The target is a DUF4406 domain-containing protein from Actinomycetaceae.

Target sequence: MKDLDLFRNGEGYRDPTAYAALCHIDEPDYVPKALVYICSPYRGDTGANMRLAREFCATAVDAGYAPIAPHLLLTQFMDDDNPHQRHRAFGINKHLLQVCQELWVYEPRISHGMRQEITWARQLHKPIRFFNHDFQEVTQ

Starting minibinder sequence: GRPMSEAEANRLENSAIAVAHRMYDRDRRRGLSEEESDERAYAIILRAEEIIAAAFGMTIKELFQKN

Modelled complex:
Amino acid sequence: MKDLDLFRNGEGYRDPTAYAALCHIDEPDYVPKALVYICSPYRGDTGANMRLAREFCATAVDAGYAPIAPHLLLTQFMDDDNPHQRHRAFGINKHLLQVCQELWVYEPRISHGMRQEITWARQLHKPIRFFNHDFQEVTQ
Amino acid sequence: GRPMSEAEANRLENSAIAVAHRMYDRDRRRGLSEEESDERAYAIILRAEEIIAAAFGMTIKELFQKN
């Protein structure tokens, strides 16, 4: 095999080949505890709400979880003010919740959109955890 | 009458959510603020959850907690 002996080492430090992968197989992969759906407000002061959602996601990462905040993602390419796109976004969000293991809710401000997500989680039998303004879990 | 089933509860909630979204959109078109439109839509969903919680003999808080 010509690639094996000719120029693998000429690519500098990074070697993305199978040889590099095999040489480091003893390092464990990071495995998050669970995939969690981040439920926090969006409409209203959207700038402040997006900063809040980013901070909530960062807290989840620090706690060892894999967060997904659909309103941070979908609003980059879907128009929340368009009723057809908003309806489609609801379907996407429900699907994302189905693949997540838990719903994490910012308790201090719960909108009707967040209430929908909480209801979905109950119907899907997903654990629901509530967090205060400091992102500390609160007992319900 | 027989007790409300989980499927009936889910249908009631889904219907209330659909109504809440339509009311929110209507209220926004009529010029109500985001906050007022949200409060009115939320109340519709909450009413359905109150009915379900009562049918199951629990509070809303208990309905959404893990046991």
């Amino acid at each position: 095999m010509k690639d094996l002996d000719l120029f693998r080492n000429g690519e500098g430090y990074r070697d993305p080949t199978a040889y590099a992968a095999l040489c480091h197989i003893d390092e464990p992969d990071y495995v998050p505890k669970a995939l969690v759906y981040i439920c926090s407000p969006y409409r209203g002061d959207t700038g402040a709400n997006m900063r809040l959602a980013r901070e909530f996601c960062a807290t989840a990462v620090d706690a060892g979880y894999a967060p997904i905040a659909p309103h941070l993602l979908l609003t980059q390419f879907m128009d929340d003010d368009n009723p057809h796109q908003r309806h489609r976004a609801f379907g996407i969000n429900k699907h994302l919740l189905q693949v997540c293991q838990e719903l994490w809710v910012y308790e201090p401000r719960i909108s009707h959109g967040m209430r929908q997500e909480i209801t979905w989680a109950r119907q899907l039998h997903k654990p629901i955890r509530f967090f205060n303004h400091d992102f500390q879990e609160v007992t319900q | 009458g027989r007790p409300m089933s989980e499927a009936e509860a889910n249908r009631l909630e889904n219907s209330a959510i659909a109504v809440a979204h339509r009311m929110y959109d209507r209220d926004r078109r009529r010029g109500l603020s985001e906050e007022e439109s949200d409060e009115r839509a939320y109340a519709i969903i909450l009413r359905a959850e109150e009915i379900i919680a009562a049918a199951f003999g629990m509070t809303i808080k208990e309905l959404f907690q893990k046991n």

All structures and binding effects described here are predicted by computation, not measured.

Does mutating the binder's A to G at position 41, L to F at 63 and F to V at 64 improve predicted affinity over the incumbent, the best design so far? No, affinity is poorer. G41 gives up most of alanine's contact with target H112. F63 still meets target R122, but the small V64 trades target I118, T119 and R122 for R115 alone. Lost packing is a likely cause.

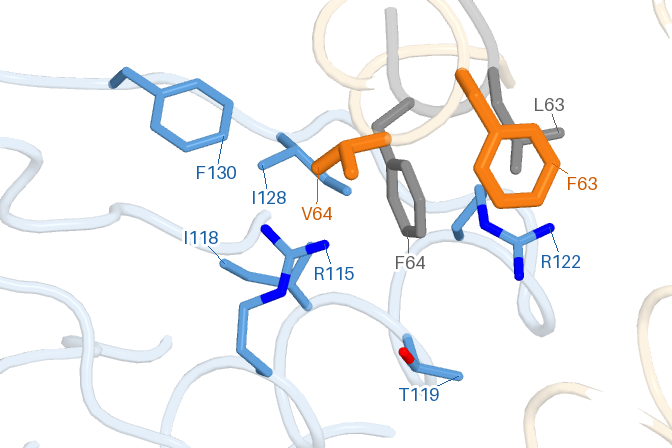
F to V at 64 and L to F at 63 near target R115, I118, T119 and R122, with old side chains gray, new ones orange and target residues blue. In every panel, a dashed line is a polar contact in that particular model; only those that persist from model to model count as bonds in the text.

True or false: H to F at position 21 with Y to Q at 42 weakens predicted binding. False; it barely shifts, so the incumbent stays. In helix 1, F21 loses a hydrogen bond to target Q116 but adds packing against target H112. In helix 2, Q42 gains hydrogen bonds to target R115 and the backbone of target I110. Gains and losses may cancel.

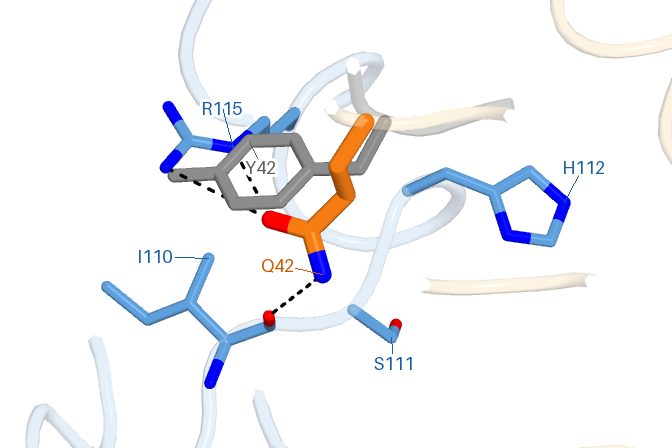
Y to Q at 42, with target I110, S111, H112 and R115.

Do E to D at position 34 and D to W at 38 help or harm modelled binding? They harm it greatly, leaving no reliable bound structure. In the incumbent, E34 forms a salt bridge with target R43, and D38 hydrogen-bonds to target H112, backbone included. Tryptophan probably cannot fill that compact polar role, though the shorter acid at 34 may contribute.

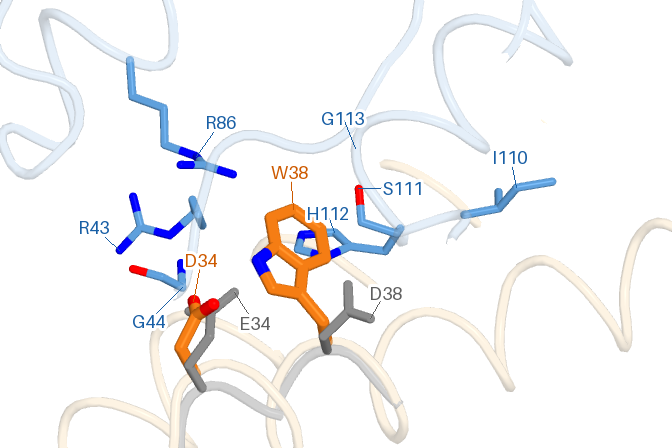
D to W at 38 and E to D at 34, overlaid on the incumbent's pose near target R43, S111 and H112.

What would you expect from I to L at position 17, Y to W at 42 and E to R at 49? Probably much weaker binding; the variant cannot be placed with confidence. The original I17 rests against target Q116 and T119, Y42 lies against target H112 and R115, and E49 pairs with that arginine. Reversing the charge at 49 could turn attraction into repulsion, but either shape change might also matter.

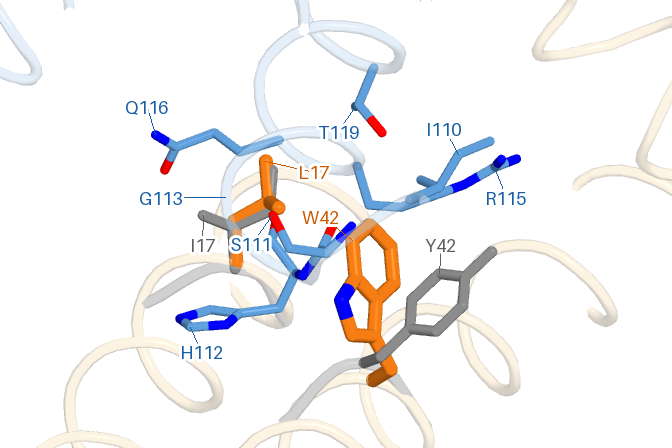
Y to W at 42 and I to L at 17, overlaid on the incumbent's pose near target H112, R115, Q116 and T119.

Do E to L at position 13, E to D at 34 and F to W at 64 give better predicted affinity than the incumbent has? No, poorer. L13 cannot keep the salt bridge to target R122 or the hydrogen bond to target Q123, and D34 switches its salt bridge from target R43 to R109. W64 spreads farther than phenylalanine, reaching target I110, R115 and F130, so the lost polar contacts may outweigh its extra packing.

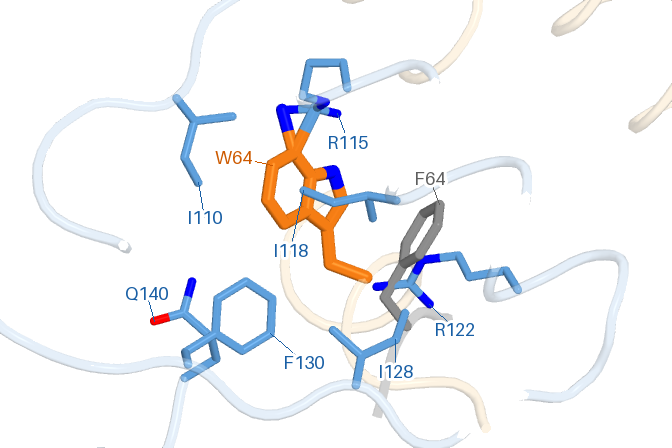
F to W at 64, with target I110, R115, I118, R122 and F130.

True or false: L to F at position 63, alone, makes a weaker binder in the prediction. True. Both side chains lie against target R122, but the binder's neighbouring F64 now loses target I118 and R122 and meets R115 instead. The new ring seems to unsettle its neighbour in helix 3.

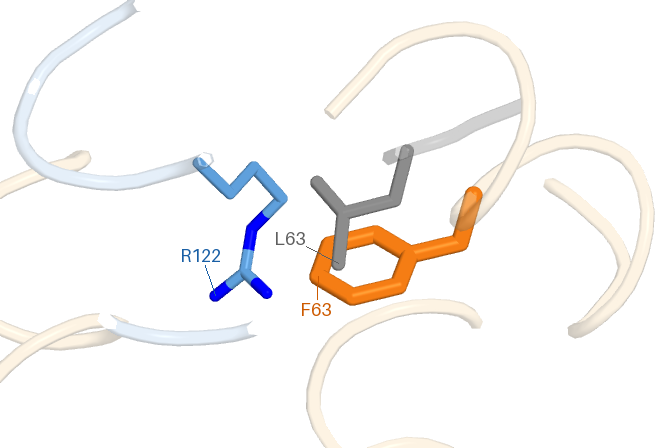
L to F at 63, beside target R122.

Is computed binding helped or harmed by Y to W at position 24, L to R at 63 and F to T at 64? Badly harmed, with no dependable pose. The variant removes the tyrosine that hydrogen-bonds to target R43, puts a positive charge where leucine met target R122, and shrinks the side chain covering target I118. Any of these could be responsible.

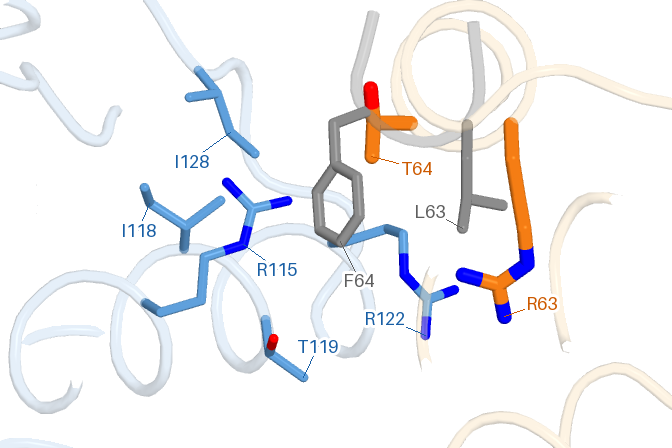
F to T at 64 and L to R at 63, overlaid on the incumbent's pose near target I118, T119 and R122.

What are N to D at position 10, H to D at 21 and K to Y at 61 expected to do to binding strength? Probably weaken it. D10 stays against target Q123, but D21 loses histidine's contacts with target F90 and Q116, and Y61 only grazes target Q140, where lysine packed. The interface thins in two places, which may explain the decline.

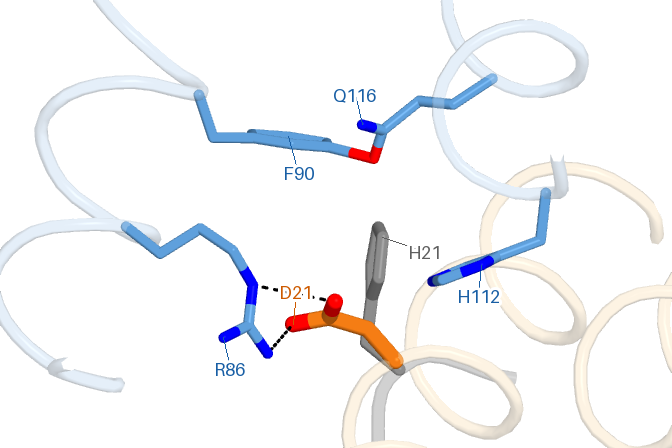
H to D at 21, with target R86, F90, H112 and Q116.

Does H to F at position 21 with R to D at 30 raise predicted affinity above the incumbent's? No, it is about equal. Position 30 has no lasting contact with the target in either form. F21 again exchanges the hydrogen bond to target Q116 for packing on target H112, apparently an even trade.

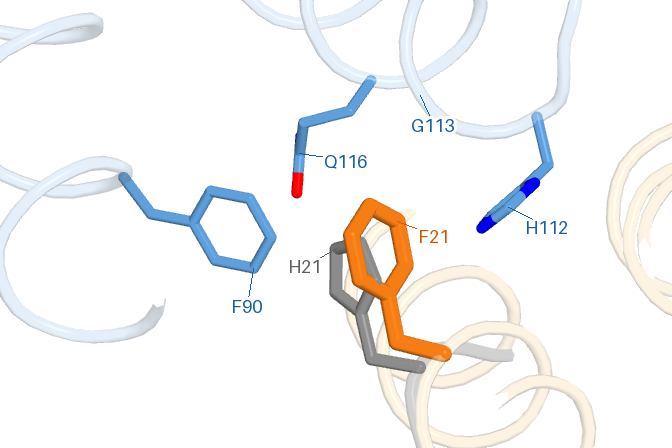
H to F at 21, with target F90, H112 and Q116.

True or false: combining H to F at position 21, Y to Q at 42 and F to W at 64 weakens modelled binding. False, it becomes stronger, and this variant is the new incumbent. The first two mutations were neutral as a pair, which points to W64 as the gain in this setting. It gives up target T119 and R122, keeps I118, and adds I110, R115 and F130, a largely hydrophobic patch that plausibly suits the broader ring. Unlike the earlier W64 variant, this one retains the binder's E13 and E34.

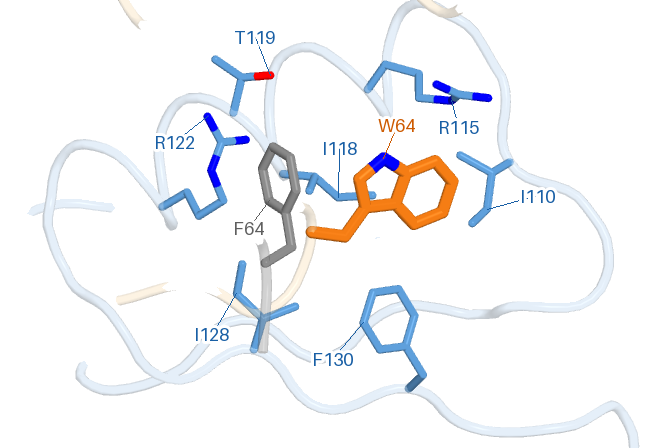
F to W at 64, with target I110, R115, I118 and F130.

Do N to R at position 10, E to N at 13 and L to Q at 63 help or harm predicted binding? They do severe harm, and no credible complex emerges. In the incumbent, E13 forms a salt bridge with target R122, L63 bonds to the same residue through the backbone, and N10 touches target Q123. Removing an acid while adding a base near R122 is a plausible cause.

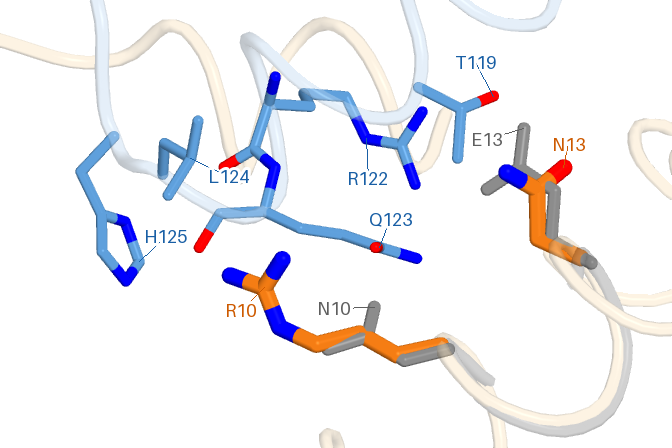
E to N at 13 and N to R at 10, overlaid on the incumbent's pose near target T119, R122 and Q123.

What would you expect F to N at position 21, Q to Y at 42 and W to F at 64 to do? Probably nothing much to binding, and the incumbent stays. N21 touches target F90 and hydrogen-bonds to target Q116. Y42 replaces a hydrogen bond with wider packing, and F64 returns to target I118, T119 and R122. Helix 1 also gains hydrogen bonds to target R122, Q123 and H125, which may offset the loss of tryptophan.

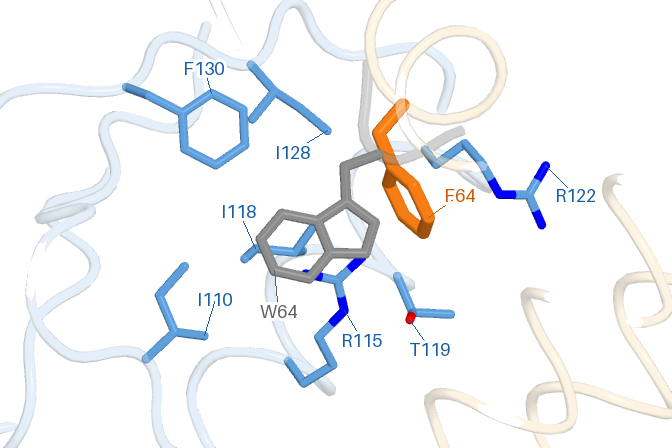
W to F at 64, with target I110, I118, T119, R122 and F130.

Do N to Q at position 14 and F to Y at 21 improve on the incumbent's computed affinity? No, it is poorer. Q14 preserves the hydrogen bond to target Q123 and adds packing there, while Y21 keeps target F90 and H112 but loses Q116. That loss may matter, although the two mutations are not tested separately.

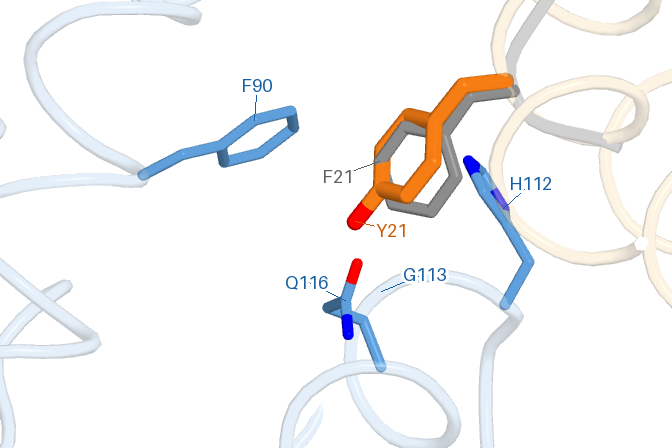
F to Y at 21, with target F90, H112 and Q116.

True or false: I to K at position 17 with F to L at 21 weakens predicted binding. True, and by so much that no bound arrangement is trustworthy. The incumbent's I17 and F21 sit a helical turn apart and both rest on target Q116. Lysine brings a charge to that packed surface and leucine removes the flat ring, so either could spoil the fit.

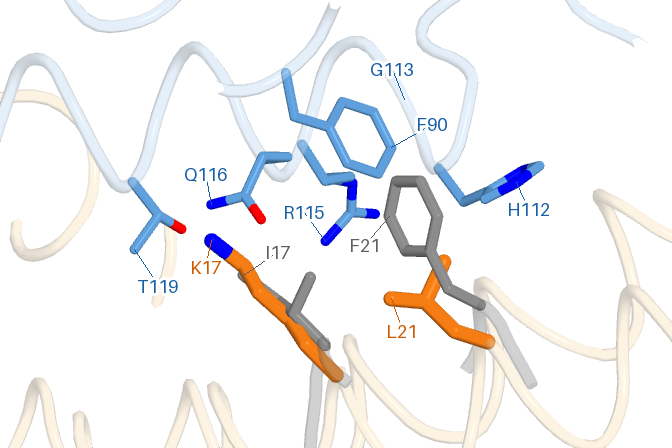
F to L at 21 and I to K at 17, overlaid on the incumbent's pose near target F90, H112, Q116 and T119.

Does F to D at position 21, by itself, help or harm modelled binding? It harms it. D21 gains a salt bridge with target R86 and still touches F90, but loses target H112 and Q116. Histidine, phenylalanine and asparagine all reach Q116, whereas aspartate and tyrosine do not, suggesting that this contact is worth more than the new charge pair.

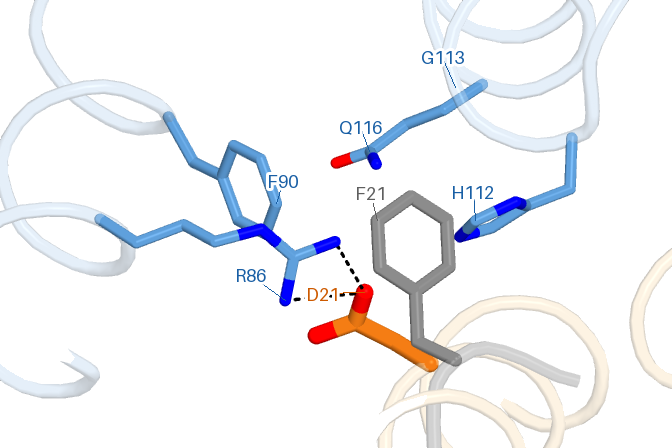
F to D at 21, with target R86, F90, H112 and Q116.

What effect would you expect from L to M at position 46 and K to R at 61? Probably stronger binding, and this variant becomes the incumbent. Flexible M46 settles against target R115, which leucine only brushed. Lysine at 61 had no persistent contact in the previous incumbent, whereas R61 forms a salt bridge with target E107 and lies against target F130 and Q140. Both mutations add contacts, so the credit cannot be divided.

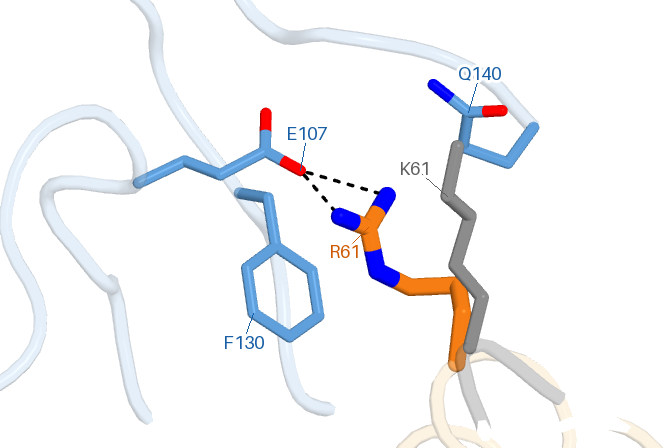
K to R at 61, with target E107, F130 and Q140.

Do D to S at position 25, Q to D at 42 and N to D at 67 give better predicted affinity than the incumbent has? No, far poorer. S25 loses a salt bridge with target R86. D42 gains one with target R115 but abandons the backbone of target I110, along with S111 and H112. Position 67 is marginal either way. One new charge pair apparently cannot repay these losses.

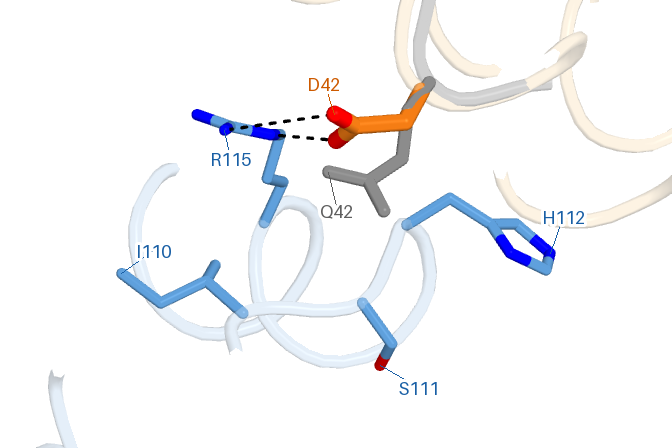
Q to D at 42, with target I110, S111, H112 and R115.

True or false: R to E at position 61, W to I at 64 and K to Q at 66 weaken computed binding. True, drastically, and the binder's placement becomes uncertain. An acid replaces the arginine paired with target E107, and isoleucine offers less surface to target I118 and F130. K66 had only skimmed target R122, so the other two mutations are the likelier causes.

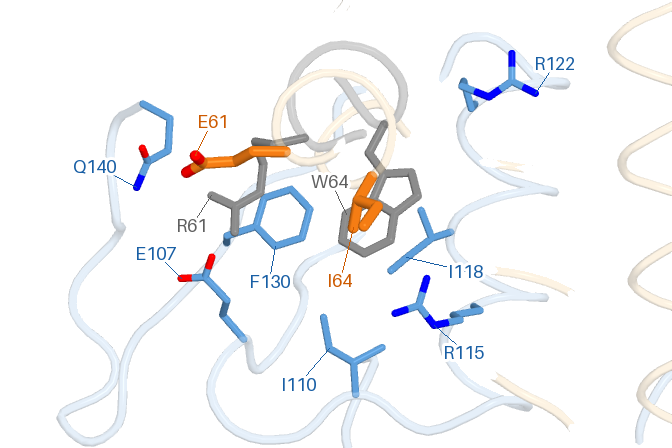
W to I at 64 and R to E at 61, overlaid on the incumbent's pose near target E107, I118 and F130.

Does L to F at position 63, made on the present incumbent, help or harm predicted binding? It helps, and the variant is kept. F63 lies against target R122 as leucine did, while that arginine gains a salt bridge from binder E6 and a hydrogen bond from binder N10. Binder W64 loses target I110 and R115 but holds I118 and F130. The same mutation hurt the starting design, where F64 lost I118, so its value appears to depend on its neighbours.

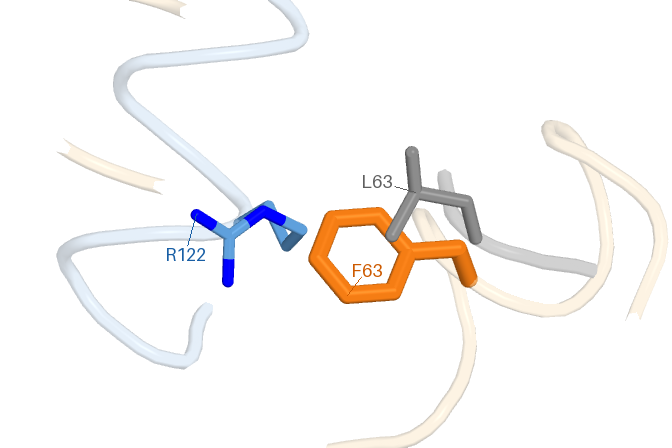
L to F at 63, next to target R122.

This last variant is the best overall and is predicted to bind far better than the start, with a confidently modelled interface. It carries F21, Q42, M46, R61, F63 and W64.

Final sequence: GRPMSEAEANRLENSAIAVAFRMYDRDRRRGLSEEESDERAQAIIMRAEEIIAAAFGMTIREFWQKN

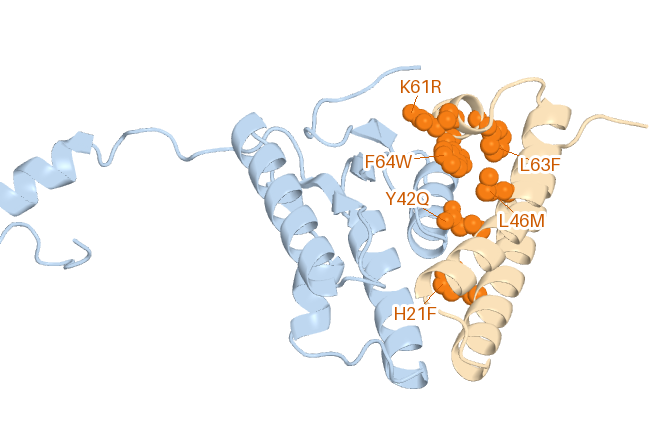
The final complex, with the target pale blue, the binder pale orange and side chains that differ from the start as orange spheres.

The predictions favor a binder that packs closely along the target helix running from H112 to Q123. That means isoleucine at binder position 17, a side chain at 21 that reaches target F90 and Q116, and a large aromatic at 64 covering target I118, ideally with F130. At 42, glutamine or tyrosine keeps contact with target H112 and R115. Methionine at 46 is favored in company with R61, and phenylalanine at 63 only in the later background containing W64.

Around this packing, the predictions favor keeping binder acids E13, D25 and E49 opposite target R122, R86 and R115, and binder R61 opposite target E107. Binder Y24 and D38 supply hydrogen bonds to target R43 and H112. Although the evidence comes mostly from combined mutations, the predictions argue against reversing those charges, putting bulk at 38, placing a smaller aliphatic or polar side chain at 64, or trading the contacts at 21 or 42 for an aspartate salt bridge.